Biochemist: The target is the IIA subunit of a PTS sugar transporter from Gammaproteobacteria. What is the site like?

Structural biologist: It is a patch of helix, strand and loop, with leucines and alanines among charged residues. All structures and outcomes here are computed, with nothing measured in an assay.

Biochemist: The target's sequence is MDNQTTILRETLSPGRIRLNQDASSKKKALEICAAVLAEADDALDQDSILEALIAREKLGSTALEQGIALPHCRVGDCIKPLCALITLREGVDFEARDHQLSNILCALIVPEDSAEEHLDILAAIARLLSEPSNRQDILESASSSELYLKITDSEYYDHGD

The starting minibinder, with two helices, is QKSSRTEEKIIKMKKALQRKEKEYKRSGSKKDRNPLKFFIRLYISMLISLEVELEEEEAEESQ

Structure prediction before any mutation:
């Protein structure tokens, strides 16, 4: 199993994959992200995560084009990178440069004192989300547990091209 | 003090980005939507918050 698959497996969980969620606004979408991330550890405060996600978004959109947004922030009570993967039933405006609504949210929180330590999780997320067929699999999935097993299996990425 | 720590994080992140870009050049590109392009976008997006933090810390330390 390669390093990117291992990191993704450790950073994400079946419970932090939430499919076909409903959000009427960017703020509602960020509230879902914060709630899901806070479930990872009792030490994490949902309101603090939400406040940090909003503050980061104000510095400039976290949209990555092609329906993807990566809300993220540094959180003082976070001891390791944690990721949530959320799909929205209807896309929400994250002010993407390509003007597409965002319907795949990959929310990431990292420890306040980290620097390049999360390089590998970002590389894993990029490998997952950069391929159109992977995005289609995510949007079509009906089971968080099955999706988790699929995208954290190194063979998922071995069929290049 | 605080700004020194923040500046070190920025330097480390920028060096790591340069290493990743060199890896891409050696391995070549798979497709138009290759993982390196997304990675660079994600990584730069994360640098933005640190650069703003540095500016704020330097302003406070100069008061």
């Amino acid at each position: 199993m390669d390093n990117q698959t291992t990191i993704l497996r450790e950073t994400l969980s079946p419970g932090r994959i939430r499919l076909n969620q409903d959000a009427s606004s960017k703020k509602k979408a960020l509230e879902i992200c914060a709630a899901v991330l806070a479930e990872a550890d009792d030490a994490l405060d949902q309101d603090s995560i939400l406040e940090a996600l909003i503050a980061r978004e104000k510095l400039g959109s976290t949209a990555l084009e092609q329906g993807i947004a990566l809300p993220h922030c540094r959180v003082g009570d976070c001891i390791k990178p944690l990721c949530a993967l959320i799909t929205l039933r209807e896309g929400v405006d994250f002010e993407a440069r390509d003007h597409q609504l965002s319907n795949i949210l990959c929310a990431l929180i990292v420890p306040e004192d980290s620097a390049e330590e999360h390089l590998d999780i970002l590389a894993a997320i990029a490998r997952l989300l950069s391929e159109p067929s992977n995005r289609q699999d995510i949007l079509e999935s009906a089971s968080s547990s099955e999706l988790y097993l699929k995208i954290t299996d190194s063979e998922y990425y071995d069929h290049g091209d | 003090q605080k700004s020194s720590r923040t500046e070190e994080k920025i330097i480390k992140m920028k060096k790591a980005l340069q290493r990743k870009e060199k890896e891409y050049k050696r391995s070549g590109s798979k497709k138009d939507r290759n993982p390196l392009k997304f990675f660079i976008r994600l990584y730069i997006s994360m640098l933005i918050s640190l650069e703003v933090e540095l500016e704020e810390e330097e302003a406070e330390e100069s008061q």

What does P35E+L42I+I44Q do?

Structural biologist: The binder's Pro35 touches target Arg127, Leu42 sits among target Leu64, Leu70, Leu122 and Ile125, and Ile44 has no lasting partner. The design ranks better and becomes the parent. The binder repositions and Ile42 reaches target Ala126, while Glu35 and Gln44 only graze the surface. Isoleucine may fit this hydrophobic patch well, but no mutation is isolated.

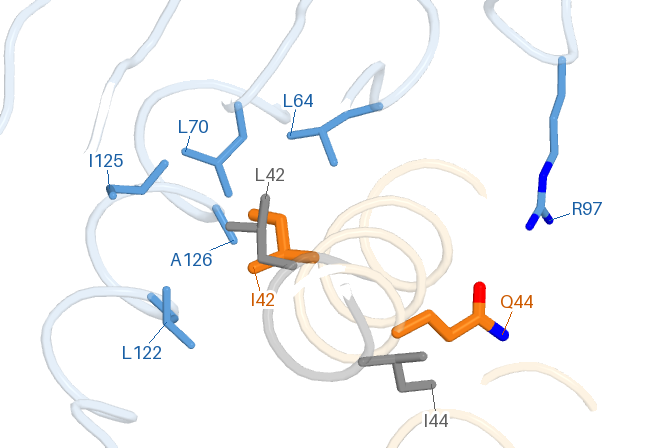
L42I and I44Q near target Leu64, Arg97 and Leu122, with old side chains gray, new ones orange and target residues blue. Throughout, dashed lines are the polar contacts of just the one model drawn; some don't hold up in repeat predictions, and the text doesn't count them.

Biochemist: And K9F+I42V+S45W?

Structural biologist: The binder's Lys9 hydrogen-bonds to the backbone of target Ser114, Ile42 occupies the hydrophobic patch, and Ser45 bonds to target Arg56. Predicted affinity is far lower. Phe9 and Trp45 lose those bonds, and Val42 misses target Leu70 and Ala126. A bulky ring at a polar spot and an underfilled patch could both contribute.

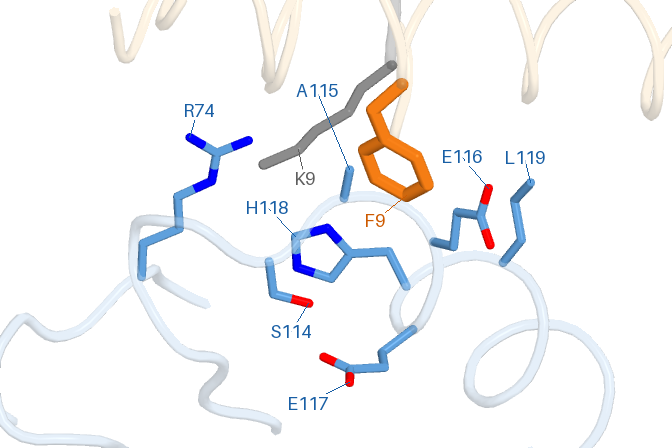
K9F beside target Ser114, Ala115 and Glu117.

Biochemist: What about K9N+R41K+S49T?

Structural biologist: Besides Lys9's contacts, the binder's Arg41 forms a salt bridge with target Glu65, and Ser49 hydrogen-bonds to target Arg56 and His72. The ranking hardly moves. Lys41 and Thr49 preserve those interactions, probably because charge and hydroxyl survive. Asn9 retains only target Ala115, so the Ser114 bond seems dispensable.

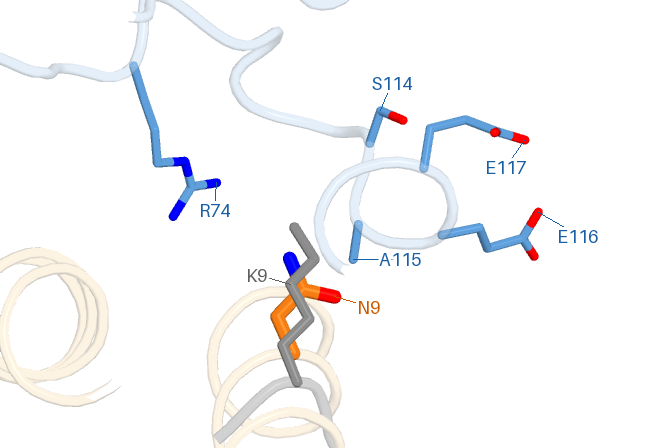
K9N near target Ser114 and Ala115.

Biochemist: How does E53Y fare?

Structural biologist: The binder's Glu53 makes a salt bridge with target Arg74. The mutation is predicted to improve binding and is carried forward. Tyr53 lies against that arginine and hydrogen-bonds to its backbone, which apparently outweighs an exposed charge pair.

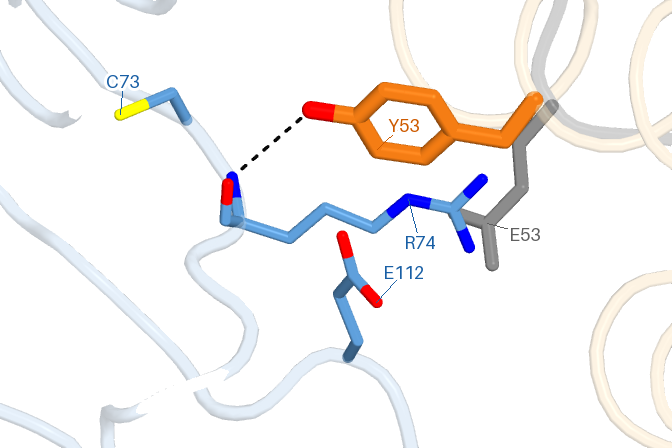
E53Y beside target Cys73, Arg74 and Glu112.

Biochemist: What happens with R41F+I42F+S49N?

Structural biologist: In the parent, Arg41 pairs with target Glu65, Ile42 covers the hydrophobic patch, and Ser49 links target Arg56 and His72. The modelled interface deteriorates sharply. The binder moves, Phe41 cannot form the salt bridge, and Phe42 loses target Leu64 and Ile125. Asn49 keeps its bonds, so the rings may be the trouble.

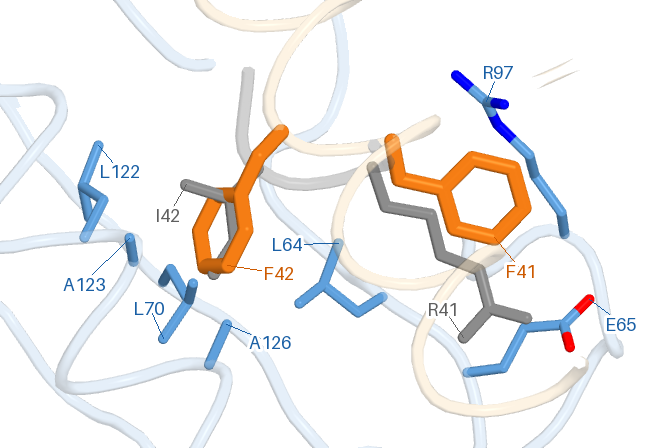
I42F and R41F near target Leu64, Glu65 and Leu122.

Biochemist: And R5F+M46F+I48F?

Structural biologist: The binder's Arg5 skims target Asp113 and Ala115, Met46 meets target His72 and Leu122, and Ile48 rests on target Arg56 and Leu59. This design ranks far worse. Phe5 stays peripheral, Phe46 adds target Leu108, and Phe48 loses Arg56. Rigid rings may fit poorly, though the contacts give no clear explanation.

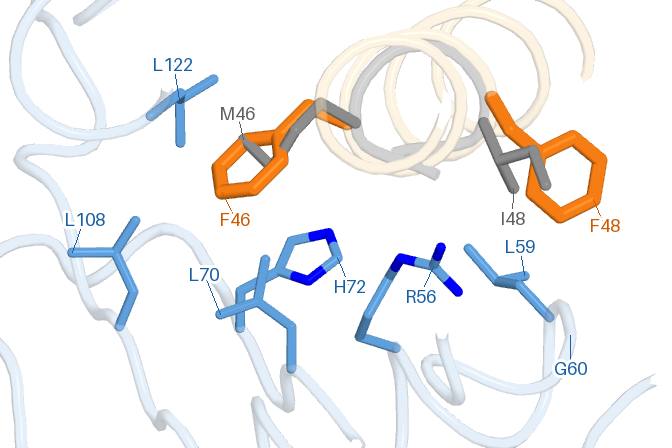
M46F and I48F near target Arg56, Leu59 and His72.

Biochemist: What of K2H+I42M+S49E?

Structural biologist: The binder's Lys2 brushes target Arg74 and Glu112, Ile42 lies in its patch, and Ser49 bonds to target Arg56 and His72. By the model, the design is much less likely to bind. His2 loses contact, Glu49 forms a salt bridge with Arg56, and Met42 touches only target Ala123 and Ala126. The binder shifts, and leaving the leucines is plausibly costly.

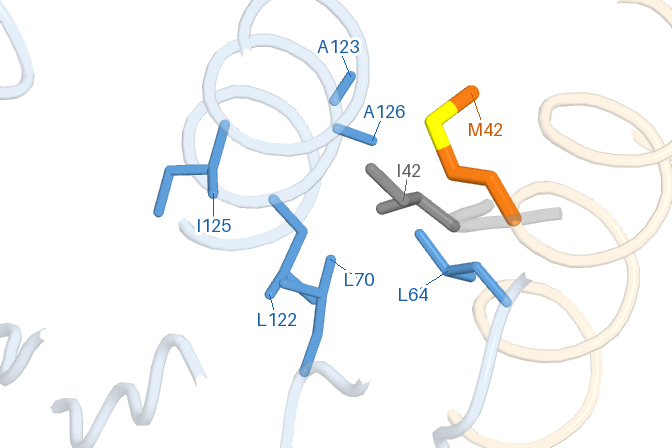
I42M among target Leu64, Leu70, Leu122 and Ala126.

Biochemist: How about M13N+E35R+F38Y?

Structural biologist: The binder's Met13 touches target Leu119, Glu35 touches target Arg127, and Phe38 spreads across target Leu64, Ile68, Ala126 and Leu129. Predicted affinity drops steeply. Asn13 has no partner, Arg35 puts positive charge by Arg127, and Tyr38 loses Leu129. Repulsion and lost hydrophobic contact are both candidate causes.

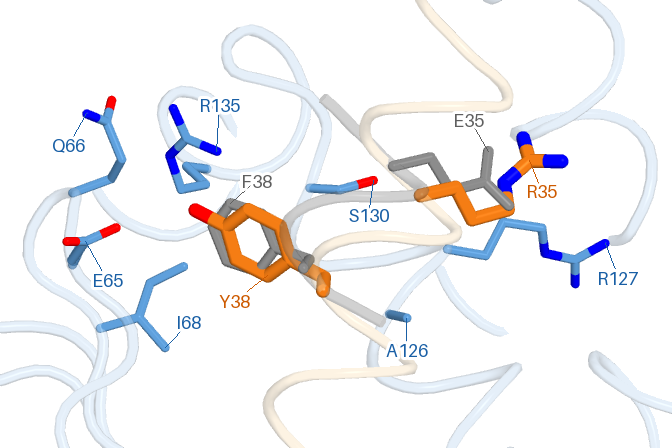
F38Y and E35R near target Ile68, Ala126 and Arg127.

Biochemist: And S49D alone?

Structural biologist: The binder's Ser49 hydrogen-bonds to target Arg56 and His72, and replacing it is predicted to impair binding. Asp49 gains a salt bridge with Arg56 and still bonds to His72, but the binder shifts, as in the Glu49 design. A carboxylate may be costly to bury here, whereas serine and threonine are neutral.

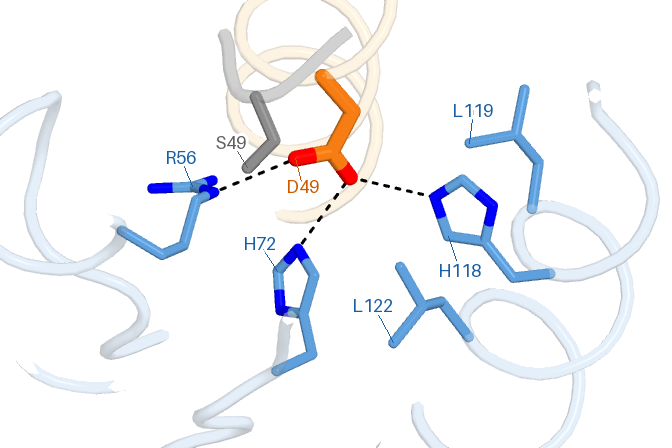
S49D beside target Arg56 and His72.

Biochemist: What does I11A+R41L+Y53R give?

Structural biologist: The binder's Ile11 makes no consistent contact, Arg41 pairs with target Glu65, and Tyr53 lies against target Arg74. The design ranks worse. Ala11 remains free and Leu41 gives up the salt bridge. Arg53 pairs with target Glu112 but loses the backbone bond and sits near Arg74, where it is probably repelled.

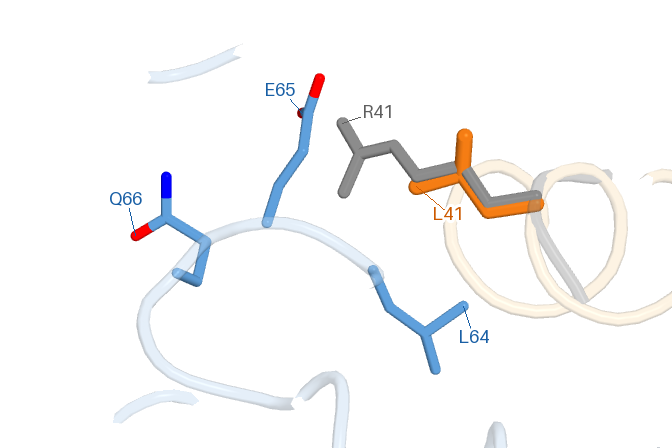
R41L beside target Leu64 and Glu65.

Biochemist: And I48V?

Structural biologist: The binder's Ile48 rests on target Arg56 and Leu59. Predicted affinity is essentially unchanged. Val48 touches both, so the extra carbon seems unnecessary.

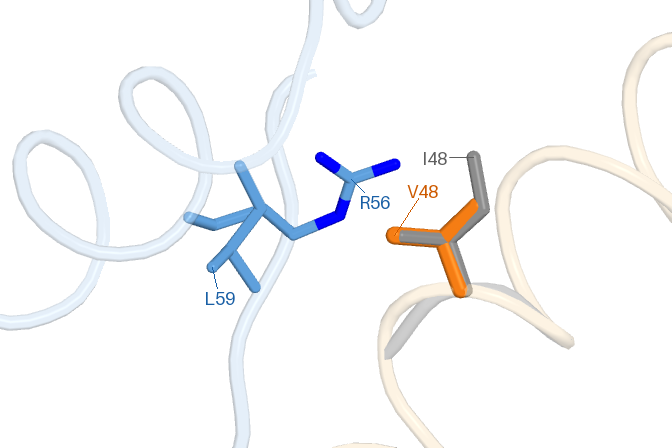
I48V against target Arg56 and Leu59.

Biochemist: What about M13H+F38M+F39L?

Structural biologist: The binder's Met13 contacts target Leu119, Phe38 spans the surface from target Leu64 to Ser130, and Phe39 covers target Ala123 and Ala126. The modelled interface improves, making this the parent. His13 keeps Leu119 and bonds to the backbone of target Glu117. Met38 touches fewer residues, while Leu39 adds target Leu122. Nonaromatic side chains may settle better against this helix, though the credit cannot be divided.

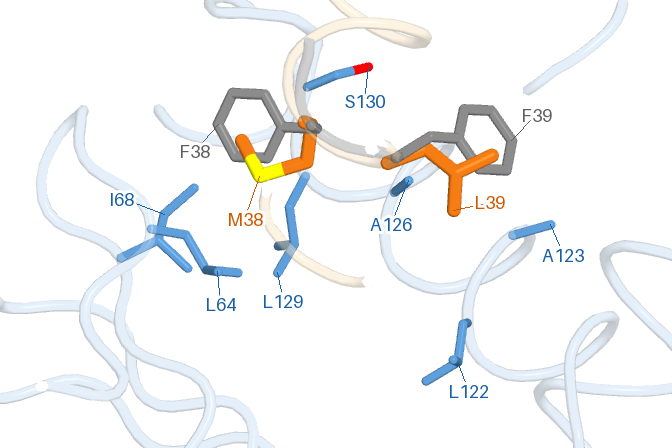
F38M and F39L near target Ile68, Leu122 and Ala126.

Biochemist: How does M38T+L39Y+I48S do?

Structural biologist: The parent's Met38 reaches target Leu64 and Ile68, Leu39 lies on target Leu122, Ala123 and Ala126, and Ile48 meets target Arg56 and Leu59. The ranking is far worse. Tyr39 keeps the same partners, but Thr38 loses Leu64 and Ile68, and Ser48 loses Leu59. Short polar side chains likely leave hydrophobic surface uncovered.

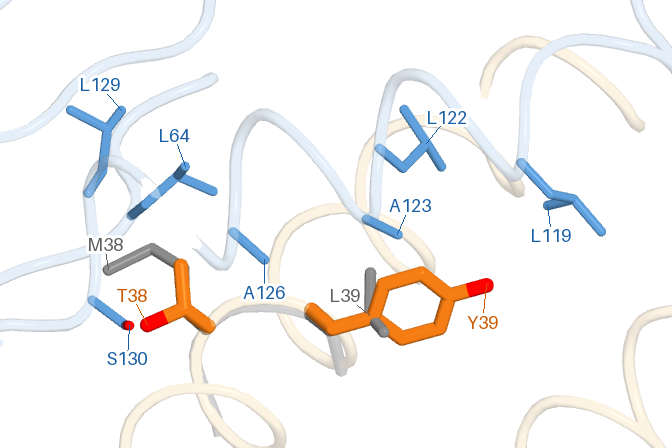
M38T and L39Y near target Leu64, Leu122 and Ala126.

Biochemist: And S45N?

Structural biologist: The binder's Ser45 bonds to target Arg56 through both backbone and side chain. The design ranks about level with the parent. Asn45 keeps this arrangement and adds a bond to the backbone of target Ser61, which perhaps just replaces one to water.

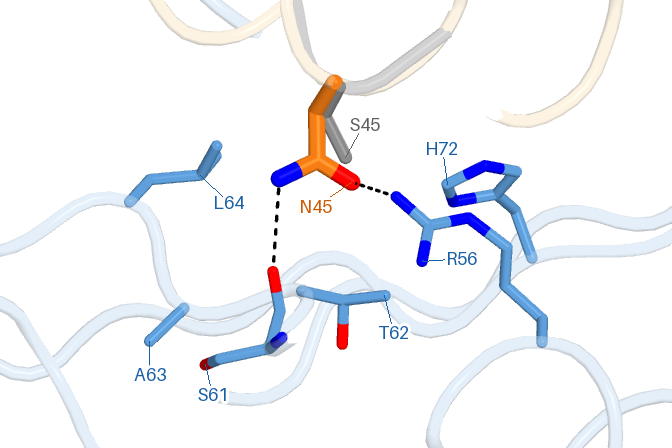
S45N near target Arg56 and Ser61.

Biochemist: What about Q1G?

Structural biologist: The binder's Gln1 has no regular contact with the target. Predicted binding stays much the same. Gly1 has none either, which presumably explains it.

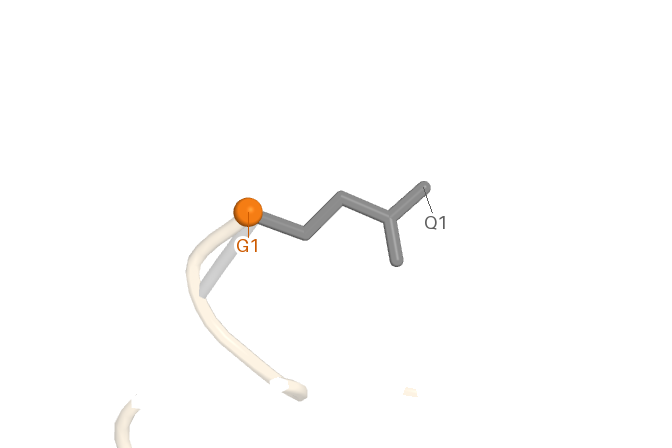
Q1G, with no target residue close enough to draw.

Biochemist: And H13F+R41L+S45N?

Structural biologist: The binder's His13 bonds to the backbone of target Glu117, Arg41 pairs with target Glu65, and Ser45 bonds to target Arg56. By the model, the design is about as likely to bind as the parent. Phe13 trades its bond for contact with target Leu122, Leu41 touches target Leu64 and Glu65, and Asn45 again reaches target Ser61. The salt bridge appears replaceable, so the earlier Leu41 design may have suffered more from Y53R.

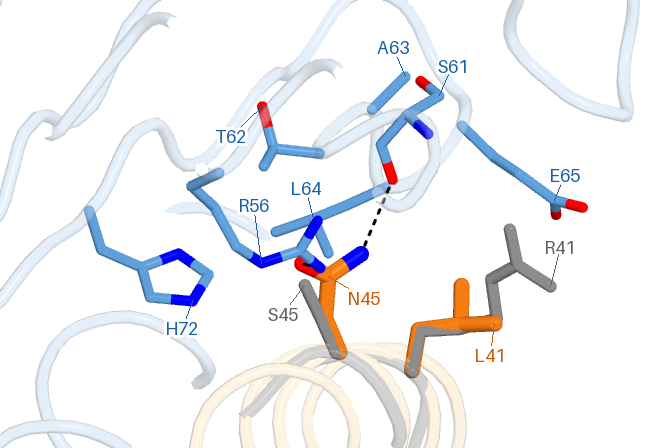
S45N and R41L near target Arg56, Ser61 and Glu65.

Biochemist: Which design is best overall?

Structural biologist: The one carrying M13H+P35E+F38M+F39L+L42I+I44Q+E53Y. It ranks far better than the start, and its predicted interface is confident. Its sequence is QKSSRTEEKIIKHKKALQRKEKEYKRSGSKKDRNELKMLIRIYQSMLISLEVYLEEEEAEESQ

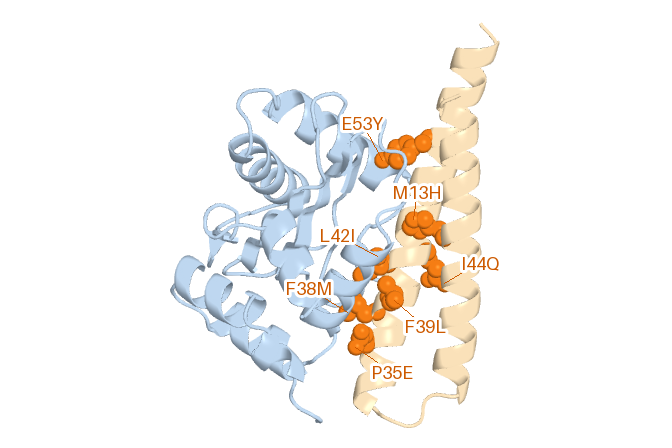
The final complex, with the target pale blue, the binder pale orange and side chains that differ from the start as orange spheres.

Biochemist: So what does this target want from a binder?

Structural biologist: The predictions favor a hydrophobic face on the binder's second helix: Met38, Leu39, Ile42 and Met46 against the target's patch around Leu64, Leu70, Leu122 and Ala126, with isoleucine or valine at 48 over target Leu59. Beside it, they favor small neutral hydrogen-bonders at binder positions 45 and 49 for target Arg56 and His72, and tyrosine at 53 against target Arg74. Binder position 13 suits a side chain that reaches target Leu119, while 1, 9 and 41 tolerate some change.

The clearest thing to avoid is an acid at binder position 49. With less certainty, since the mutations come in groups, the predictions also disfavor valine, methionine or phenylalanine at 42, aromatic rings at 45, 46 or 48, short polar residues at 38 or 48, and arginine at 35 or 53, facing the target's own arginines.